The starting design was an antibody Fv directed at small ribosomal subunit protein bS6 from Eubacteriales, and it sat across the target's strands and an adjoining loop. Every structure and binding outcome described here was computed rather than measured.

Target sequence: MANQYQLITVLNPANGEEAVNSLIESIKSKIESGATIDALDNLGTKHLAYEINDQREGLYLKVVYTADSEFPKEIERVLNITDGVLRYLTVRVSE

Starting design: VH: EVQLVESGGVLVKPGGSLKLSCAASGFTFSDYAMSWVRQTPEKRLEWVATINPNGKSTYYTDDVKGRFTVSRDNARNNLFLQMSHLRSEDTGIYYCSRLDFFISFDFWGRGTTLTVSS VL: DIQMTQSPTSLSVSVGETVTITCRISENIIDLVAWYQQKEGKSPQLLVYAASILADGVPSRFSGSGSGTQYSLKINSLQSEDFGNYYCQHYISNPLTFGGGTKVEIK

Folding the sequences together gives this model.
Amino acid sequence: MANQYQLITVLNPANGEEAVNSLIESIKSKIESGATIDALDNLGTKHLAYEINDQREGLYLKVVYTADSEFPKEIERVLNITDGVLRYLTVRVSE
Amino acid sequence: EVQLVESGGVLVKPGGSLKLSCAASGFTFSDYAMSWVRQTPEKRLEWVATINPNGKSTYYTDDVKGRFTVSRDNARNNLFLQMSHLRSEDTGIYYCSRLDFFISFDFWGRGTTLTVSS
Amino acid sequence: DIQMTQSPTSLSVSVGETVTITCRISENIIDLVAWYQQKEGKSPQLLVYAASILADGVPSRFSGSGSGTQYSLKINSLQSEDFGNYYCQHYISNPLTFGGGTKVEIK
Repeated sequence: MANQYQLITVLNPANGEEAVNSLIESIKSKIESGATIDALDNLGTKHLAYEINDQREGLYLKVVYTADSEFPKEIERVLNITDGVLRYLTVRVSE
Repeated sequence: EVQLVESGGVLVKPGGSLKLSCAASGFTFSDYAMSWVRQTPEKRLEWVATINPNGKSTYYTDDVKGRFTVSRDNARNNLFLQMSHLRSEDTGIYYCSRLDFFISFDFWGRGTTLTVSS
Repeated sequence: DIQMTQSPTSLSVSVGETVTITCRISENIIDLVAWYQQKEGKSPQLLVYAASILADGVPSRFSGSGSGTQYSLKINSLQSEDFGNYYCQHYISNPLTFGGGTKVEIK
């Protein structure tokens, strides 16, 4: 049974534009390995409302994807061990 | 269950000082940024101050810079707002709130009322 | 500072009606908008975040929408417990600012 999910991530931009773009492509590729991406929006680098992990800026990436109900746990496992991911939130989209 | 309980609001004369407190429970306090938000008698909501999870960075609305200091005690789960040079425009209900990048102010305390009047 | 202009400032409505509250914003804030409900004598409570995501426990008759510089909160089939004040708020950058509020009251 496939469900739609919204993933919002805050990525560390400190290593420069090329490095953060490679991180985005890595995340996109990993999601595509088990899900259909319905939308992917690079929302840009913003000044954070508060500092986290010594970072005052973060790049917001929003991904809407369709996957089996087990897949969000797999993606979150990957995000937890991915350098450059400061925060993330997955929410199931209501029908 | 997340709980935030503010205290310390009283009547103070202009130019006076006051420290507000907020006791937090039901979550890992040191994982979250915390904020003070006030509500004026006209019912407007105004962000006042934010302190990051480890307490090293603080942020203030322009009105209160140099007069207010936000702080936290992560060992005791307390948030504070030290206020000085109080003005009548500072009158309002002061809320303690938890802040998240994605969600904004997801939990609010009950508020404590500050009145600044002659 | 990012200005948020909330409209209408008040509504007089009956139970069962559909209500739409709009927030116009001086800059593009890329969907980092929250909506709060404040009932008389109570603190604000989060209804919607990220423009369209319902907070836990919020009834499905509430919905948020919008993009860019305009966002809306909709209440389908308003219930008696929905009367009160509603606020939009952006959280893209400091200062975090709120709309002026919309009072929803019984007709």

Residues are numbered sequentially along each chain, not by an antibody scheme. Heavy-chain Ala33, Asn52, Tyr59, Leu99 and Phe101 surrounded target Tyr50 in the loop, and heavy-chain Ser57 hydrogen-bonded to target Glu51. Heavy-chain Phe102 lay against target Arg87, Tyr88 and Leu89. Light-chain Ile30, Asp31, Leu32 and Ile53 met the target's strands at Leu43, Lys62, Tyr60 and Val91, respectively, while light-chain Asn94 reached target Ala49.

Binding-wise, the light-chain Leu96→Ile variant was predicted to be unchanged. This CDR-L3 leucine only grazed target Ala49, and isoleucine made no lasting contact, so there was apparently little to lose. The starting design remained the running best.

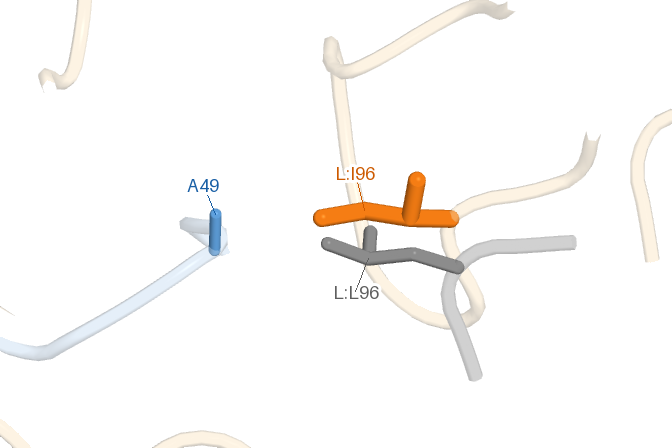
Light-chain Leu96→Ile is shown with the old side chain in gray, the new one in orange and target Ala49 in blue. These views use one predicted model apiece and draw its polar contacts as dashes; the text goes by what most predictions agree on, which may be fewer bonds.

With light-chain Tyr49→Pro in place, predicted binding stayed level. Neither residue at this framework position engaged the target steadily, which may explain why so drastic a change in shape was tolerated.

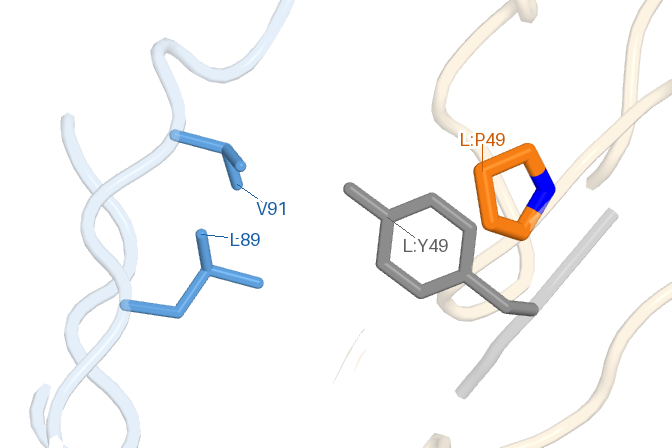
Light-chain Tyr49→Pro is shown with target Leu89 and Val91.

Introduced into the running best, light-chain Tyr49→Phe produced no net change in computed binding. Phenylalanine kept the ring without its hydroxyl and likewise found no stable partner on the target. Tyrosine was retained.

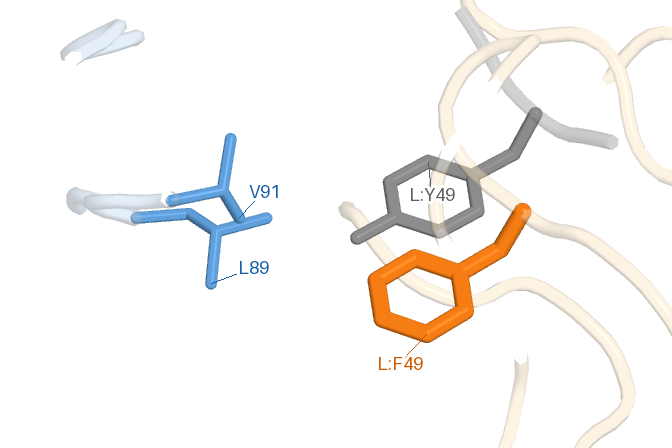
Light-chain Tyr49→Phe is shown with target Leu89 and Val91.

With heavy-chain Leu99→Asn, modelled binding held steady. The CDR-H3 leucine had rested against target Tyr50, whereas the similarly sized but polar asparagine only brushed it. The contacts did not explain why this carried no evident cost, and the mutation was not kept.

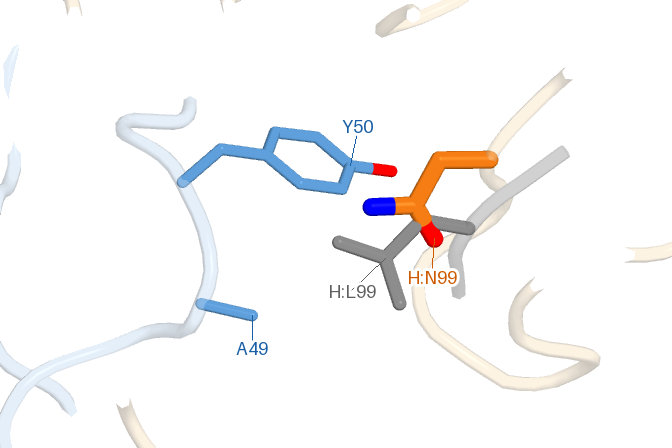
Heavy-chain Leu99→Asn is shown with target Ala49 and Tyr50.

Heavy-chain Ser57→Asp was predicted to leave the binder about as potent as the running best. In CDR-H2, serine's hydrogen bond to target Glu51 gave way to a salt bridge with target Arg56, but the new carboxylate also lay against the negatively charged Glu51. Attraction and repulsion may have cancelled, and serine stayed.

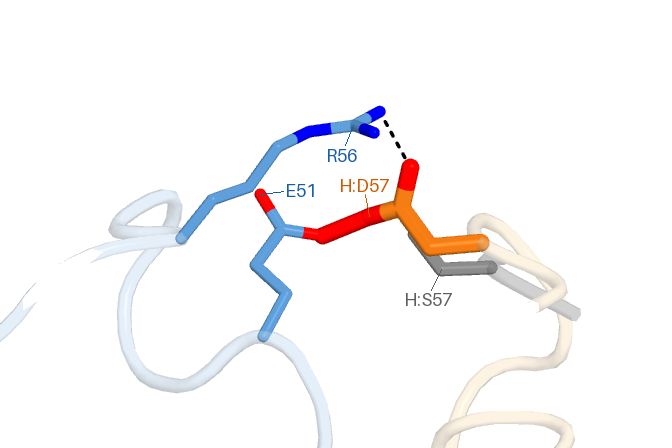
Heavy-chain Ser57→Asp is shown with target Glu51 and Arg56.

The design combining heavy-chain Asn52→Asp and light-chain Leu32→Gly was impaired in predicted binding. In CDR-H2, aspartate gave up asparagine's contact with target Tyr50 and put a like charge near target Glu51. In CDR-L1, glycine had no side chain to replace leucine against target Tyr60. Heavy-chain Phe101 also left target Arg87, although heavy-chain Lys56 gained a salt bridge to target Asp54. Either mutation could have caused the decline, and neither was kept.

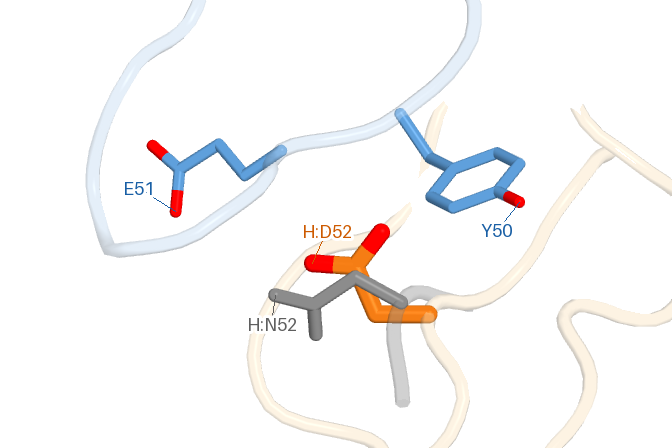
Heavy-chain Asn52→Asp is shown with target Tyr50 and Glu51.

With light-chain Asn94→Arg in place, predicted binding rose. The CDR-L3 asparagine had touched target Ala49 and hydrogen-bonded to its backbone. Arginine still lay against Ala49, but bonded to the backbone of target Leu48 and paired its own backbone with that of target His47. This broader hold on the junction of strand and loop apparently outweighed the nearby positive charge of target Arg56. The design became the running best.

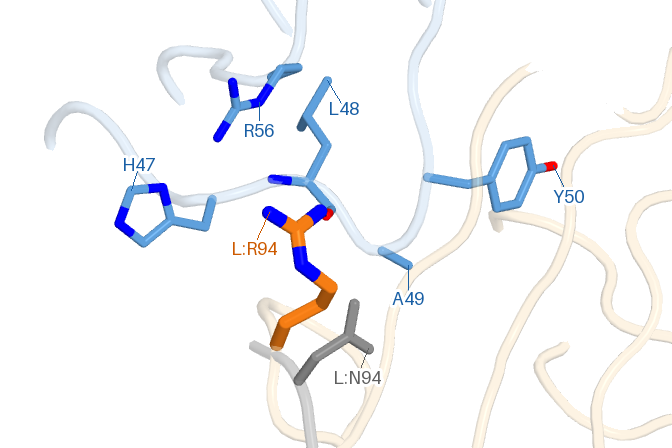
Light-chain Asn94→Arg is shown with target His47, Leu48, Ala49 and Arg56.

Introduced into that design, light-chain Arg94→Ser produced a loss in computed binding. Serine preserved the backbone pairing with target His47 but lost the bond to Leu48 and the contact with Ala49, suggesting that arginine's reach mattered. Elsewhere, heavy-chain Asn52 lost a bond to the backbone of target Glu51, while heavy-chain Pro53 met target Tyr50. Arginine was retained.

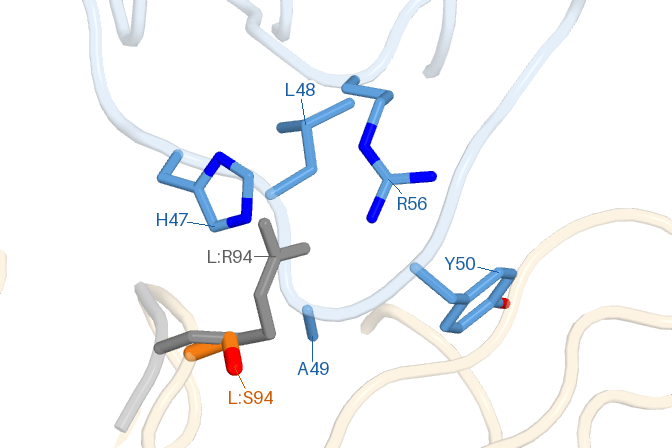
Light-chain Arg94→Ser is shown with target His47, Leu48, Ala49 and Arg56.

With heavy-chain Phe102→Pro, modelled binding weakened. In the running best, this CDR-H3 ring covered target Ile8, Arg87, Tyr88 and Leu89, whereas proline reached only Leu89. The adjacent heavy-chain Phe101 also lost its packing against target Leu48, Tyr50 and Ile52. Proline probably both removed nonpolar surface and distorted the loop, and it was not kept.

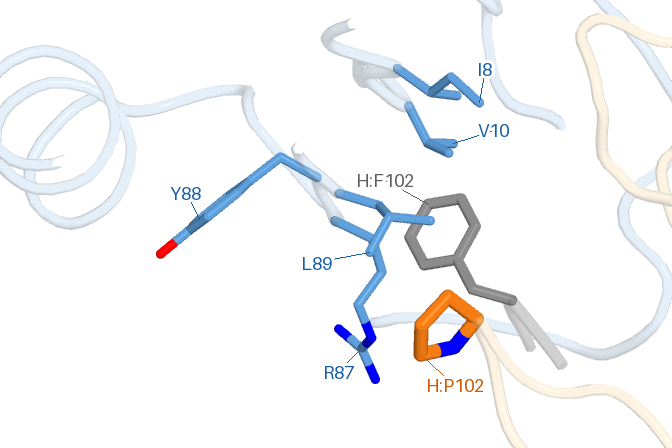
Heavy-chain Phe102→Pro is shown with target Ile8, Arg87, Tyr88 and Leu89.

Light-chain Asp31→Asn was expected to leave the binder about equal in potency to the running best. The CDR-L1 aspartate had formed a salt bridge with target Lys62 and a hydrogen bond with target Gln6. Asparagine hydrogen-bonded to Lys62 and still touched Gln6, so a neutral polar group seemed sufficient. The running best was unchanged.

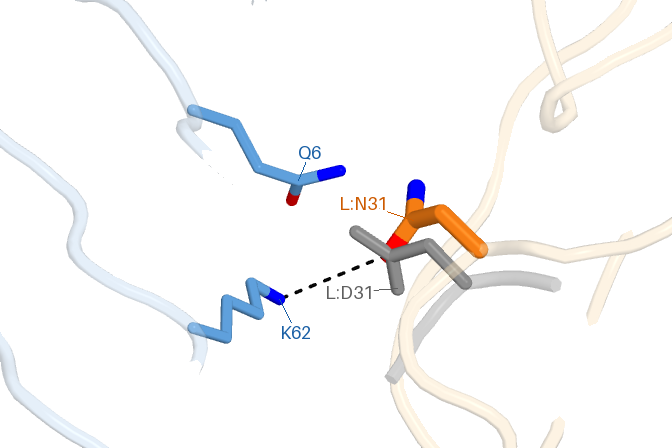
Light-chain Asp31→Asn is shown with target Gln6 and Lys62.

Binding-wise, the heavy-chain Asn52→Gly variant was predicted to be improved. Asparagine had bonded to the backbone of target Glu51, a residue that glycine scarcely reached. Heavy-chain Tyr59 gained a hydrogen bond to Glu51 as heavy-chain Ser57 lost one. Removing the side chain may have let CDR-H2 settle more favorably around the target loop. This design, which also carried light-chain Arg94, became the running best.

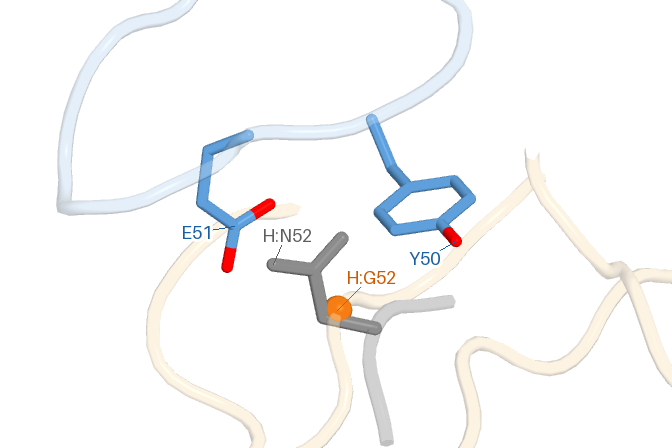
Heavy-chain Asn52→Gly is shown with target Tyr50 and Glu51.

With heavy-chain Gly52→Glu in place, predicted binding fell sharply. Glutamate reached target Tyr50 but brought its charge close to target Glu51. Heavy-chain Tyr59 lost its new bond to Glu51 and its contact with target Arg56, and heavy-chain Ser57 parted from Glu51. Repulsion and crowding were plausible causes, consistent with the earlier design carrying aspartate here. Glycine stayed.

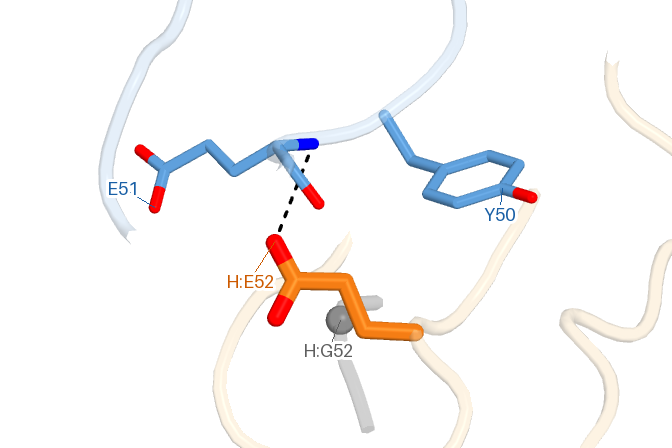
Heavy-chain Gly52→Glu is shown with target Tyr50 and Glu51.

Introduced into the running best, heavy-chain Leu99→Ser produced a large loss in computed binding. Serine made only glancing contact with target Tyr50, where leucine had packed, and heavy-chain Phe102 lost target Ile8. Because asparagine had loosened the same Tyr50 contact without penalty, that alone was an incomplete explanation. Serine's smaller size or the intervening mutations may have mattered. Leucine was retained.

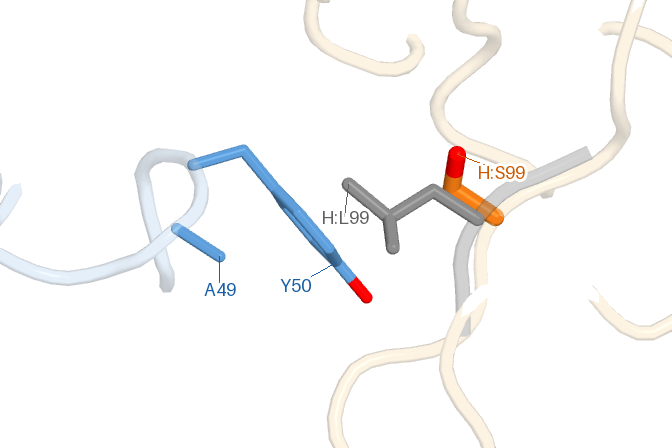
Heavy-chain Leu99→Ser is shown with target Ala49 and Tyr50.

With heavy-chain Asp100→Gly and light-chain Asp31→Asn together, modelled binding improved. Heavy-chain position 100, in CDR-H3, only skimmed target Tyr50 before and after. Light-chain Asn31 rested against target Gln6 but lacked aspartate's hydrogen bond to it and salt bridge to target Lys62. These contacts did not explain the gain. The light-chain mutation had been neutral alone in an earlier background, which hinted at a benefit from glycine's flexibility or lack of charge, but the heavy-chain mutation was never tested separately. Both entered the running best.

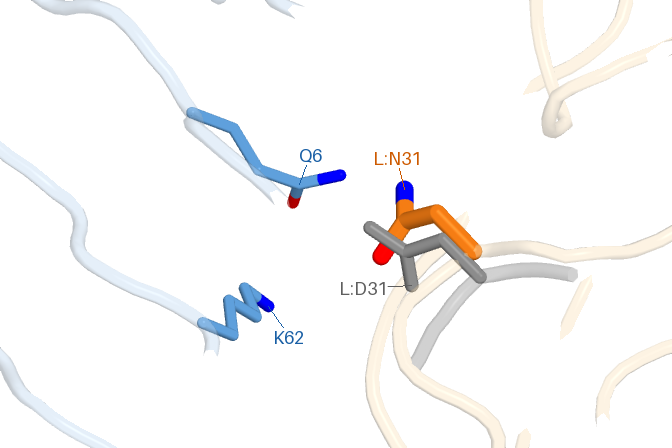
Light-chain Asp31→Asn is shown with target Gln6 and Lys62.

Heavy-chain Ser57→Glu was predicted to make the binder neither more nor less potent than the running best. Glutamate kept serine's contact with target Glu51 and added a salt bridge to target Arg56. As with aspartate, the neighboring acid may have offset the bridge, and the mutation was not adopted.

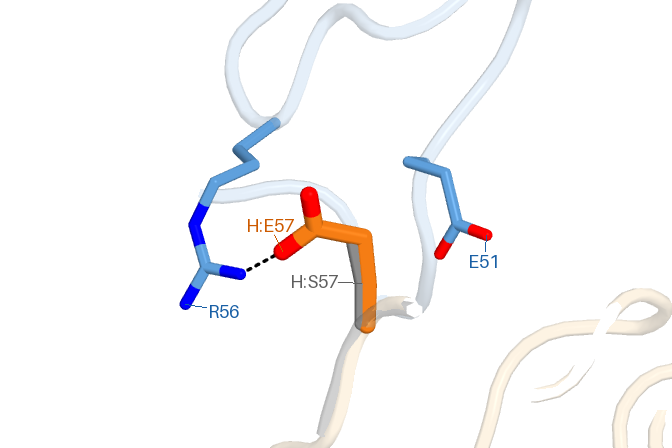
Heavy-chain Ser57→Glu is shown with target Glu51 and Arg56.

The design carrying heavy-chain Phe102→Tyr and light-chain Ile30→Met was severely impaired in predicted binding. Tyrosine hydrogen-bonded to the backbone of target Tyr88 but no longer packed against that residue or target Ile8. In CDR-L1, methionine kept isoleucine's contacts with target Ile8, Leu43, Tyr60 and Lys62 and added Leu61, while light-chain Leu32 lost Ile8. Either the hydroxyl or the longer methionine may have disturbed this largely nonpolar patch. Neither was kept.

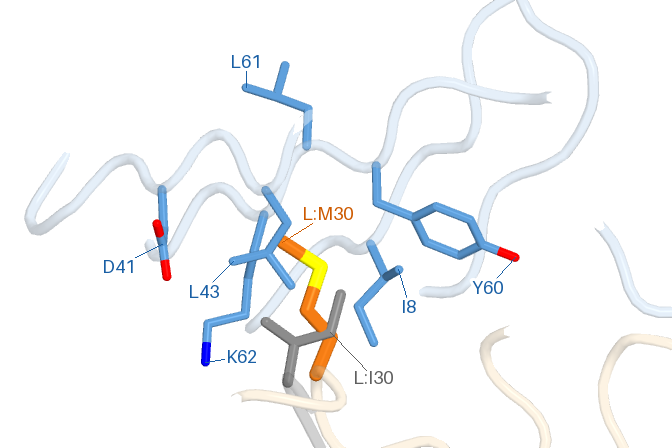
Light-chain Ile30→Met is shown with target Ile8, Leu43, Tyr60, Leu61 and Lys62.

With heavy-chain Leu99→Ala and light-chain Ile92→Gln in place, computed binding fell steeply. Alanine still touched target Tyr50, and the CDR-L3 glutamine preserved isoleucine's packing and backbone hydrogen bond with target Tyr60. Although some contacts formed elsewhere, heavy-chain Phe101 lost its backbone bond to target Tyr50 and its contact with Arg87, and heavy-chain Phe102 lost target Ile8. The resemblance to heavy-chain Leu99→Ser suggested that a small residue supported CDR-H3 poorly, though glutamine could also have contributed. The running best was unchanged.

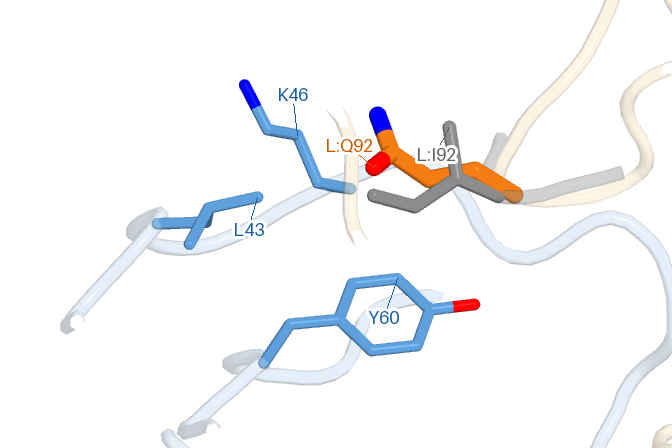
Light-chain Ile92→Gln is shown with target Leu43, Lys46 and Tyr60.

Introduced into the running best, heavy-chain Phe101→Asn produced a loss in predicted binding. Phenylalanine had nestled among target Val10, Leu48, Tyr50, Ile52 and Arg87, with its backbone bonded to Tyr50. Asparagine retained only Arg87, to which it hydrogen-bonded. That polar contact apparently could not replace the ring's nonpolar packing, and phenylalanine stayed.

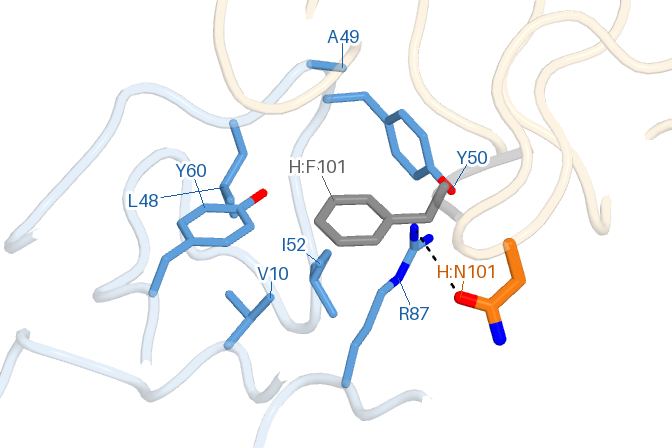
Heavy-chain Phe101→Asn is shown with target Val10, Leu48, Tyr50, Ile52 and Arg87.

The best design overall carried heavy-chain Asn52→Gly and Asp100→Gly with light-chain Asp31→Asn and Asn94→Arg. It was predicted to bind far better than the starting design, and its interface was modelled with confidence.

Final design: VH: EVQLVESGGVLVKPGGSLKLSCAASGFTFSDYAMSWVRQTPEKRLEWVATIGPNGKSTYYTDDVKGRFTVSRDNARNNLFLQMSHLRSEDTGIYYCSRLGFFISFDFWGRGTTLTVSS VL: DIQMTQSPTSLSVSVGETVTITCRISENIINLVAWYQQKEGKSPQLLVYAASILADGVPSRFSGSGSGTQYSLKINSLQSEDFGNYYCQHYISRPLTFGGGTKVEIK

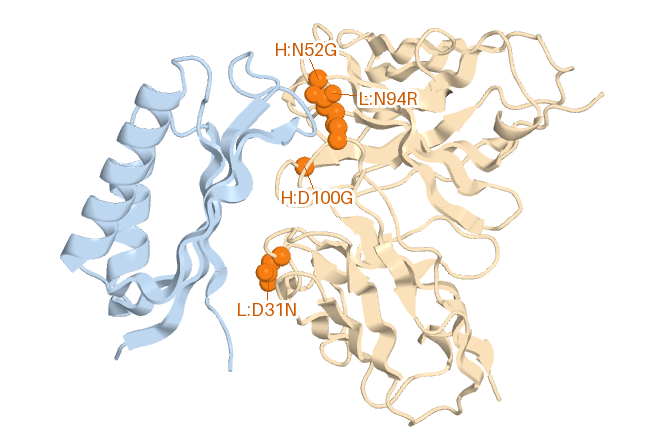
The final complex is shown with the target in pale blue, the binder in pale orange and the side chains that differ from the start as orange spheres.

Against this target, the predictions favored a hydrophobic CDR-H3, with heavy-chain Leu99 against target Tyr50, heavy-chain Phe101 between the target's loop and strands, and heavy-chain Phe102 over target Ile8 and Arg87 to Leu89. Nonpolar light-chain Ile30, Leu32 and Ile92 extended that surface around target Tyr60, although none was varied alone. At the edges, the models preferred a long, hydrogen-bonding arginine at light-chain position 94, along target His47 to Ala49, and glycine at heavy-chain position 52, with heavy-chain Tyr59 bonded to target Glu51. Uncharged heavy-chain Gly100 and light-chain Asn31 were favored as a pair.

The predictions argued against an acid at heavy-chain position 52, a very small residue at heavy-chain position 99, and loss of the ring at heavy-chain position 101 or 102. They offered no advantage for a salt bridge from heavy-chain position 57 to target Arg56, or for the mutations tried at the peripheral light-chain positions 49 and 96.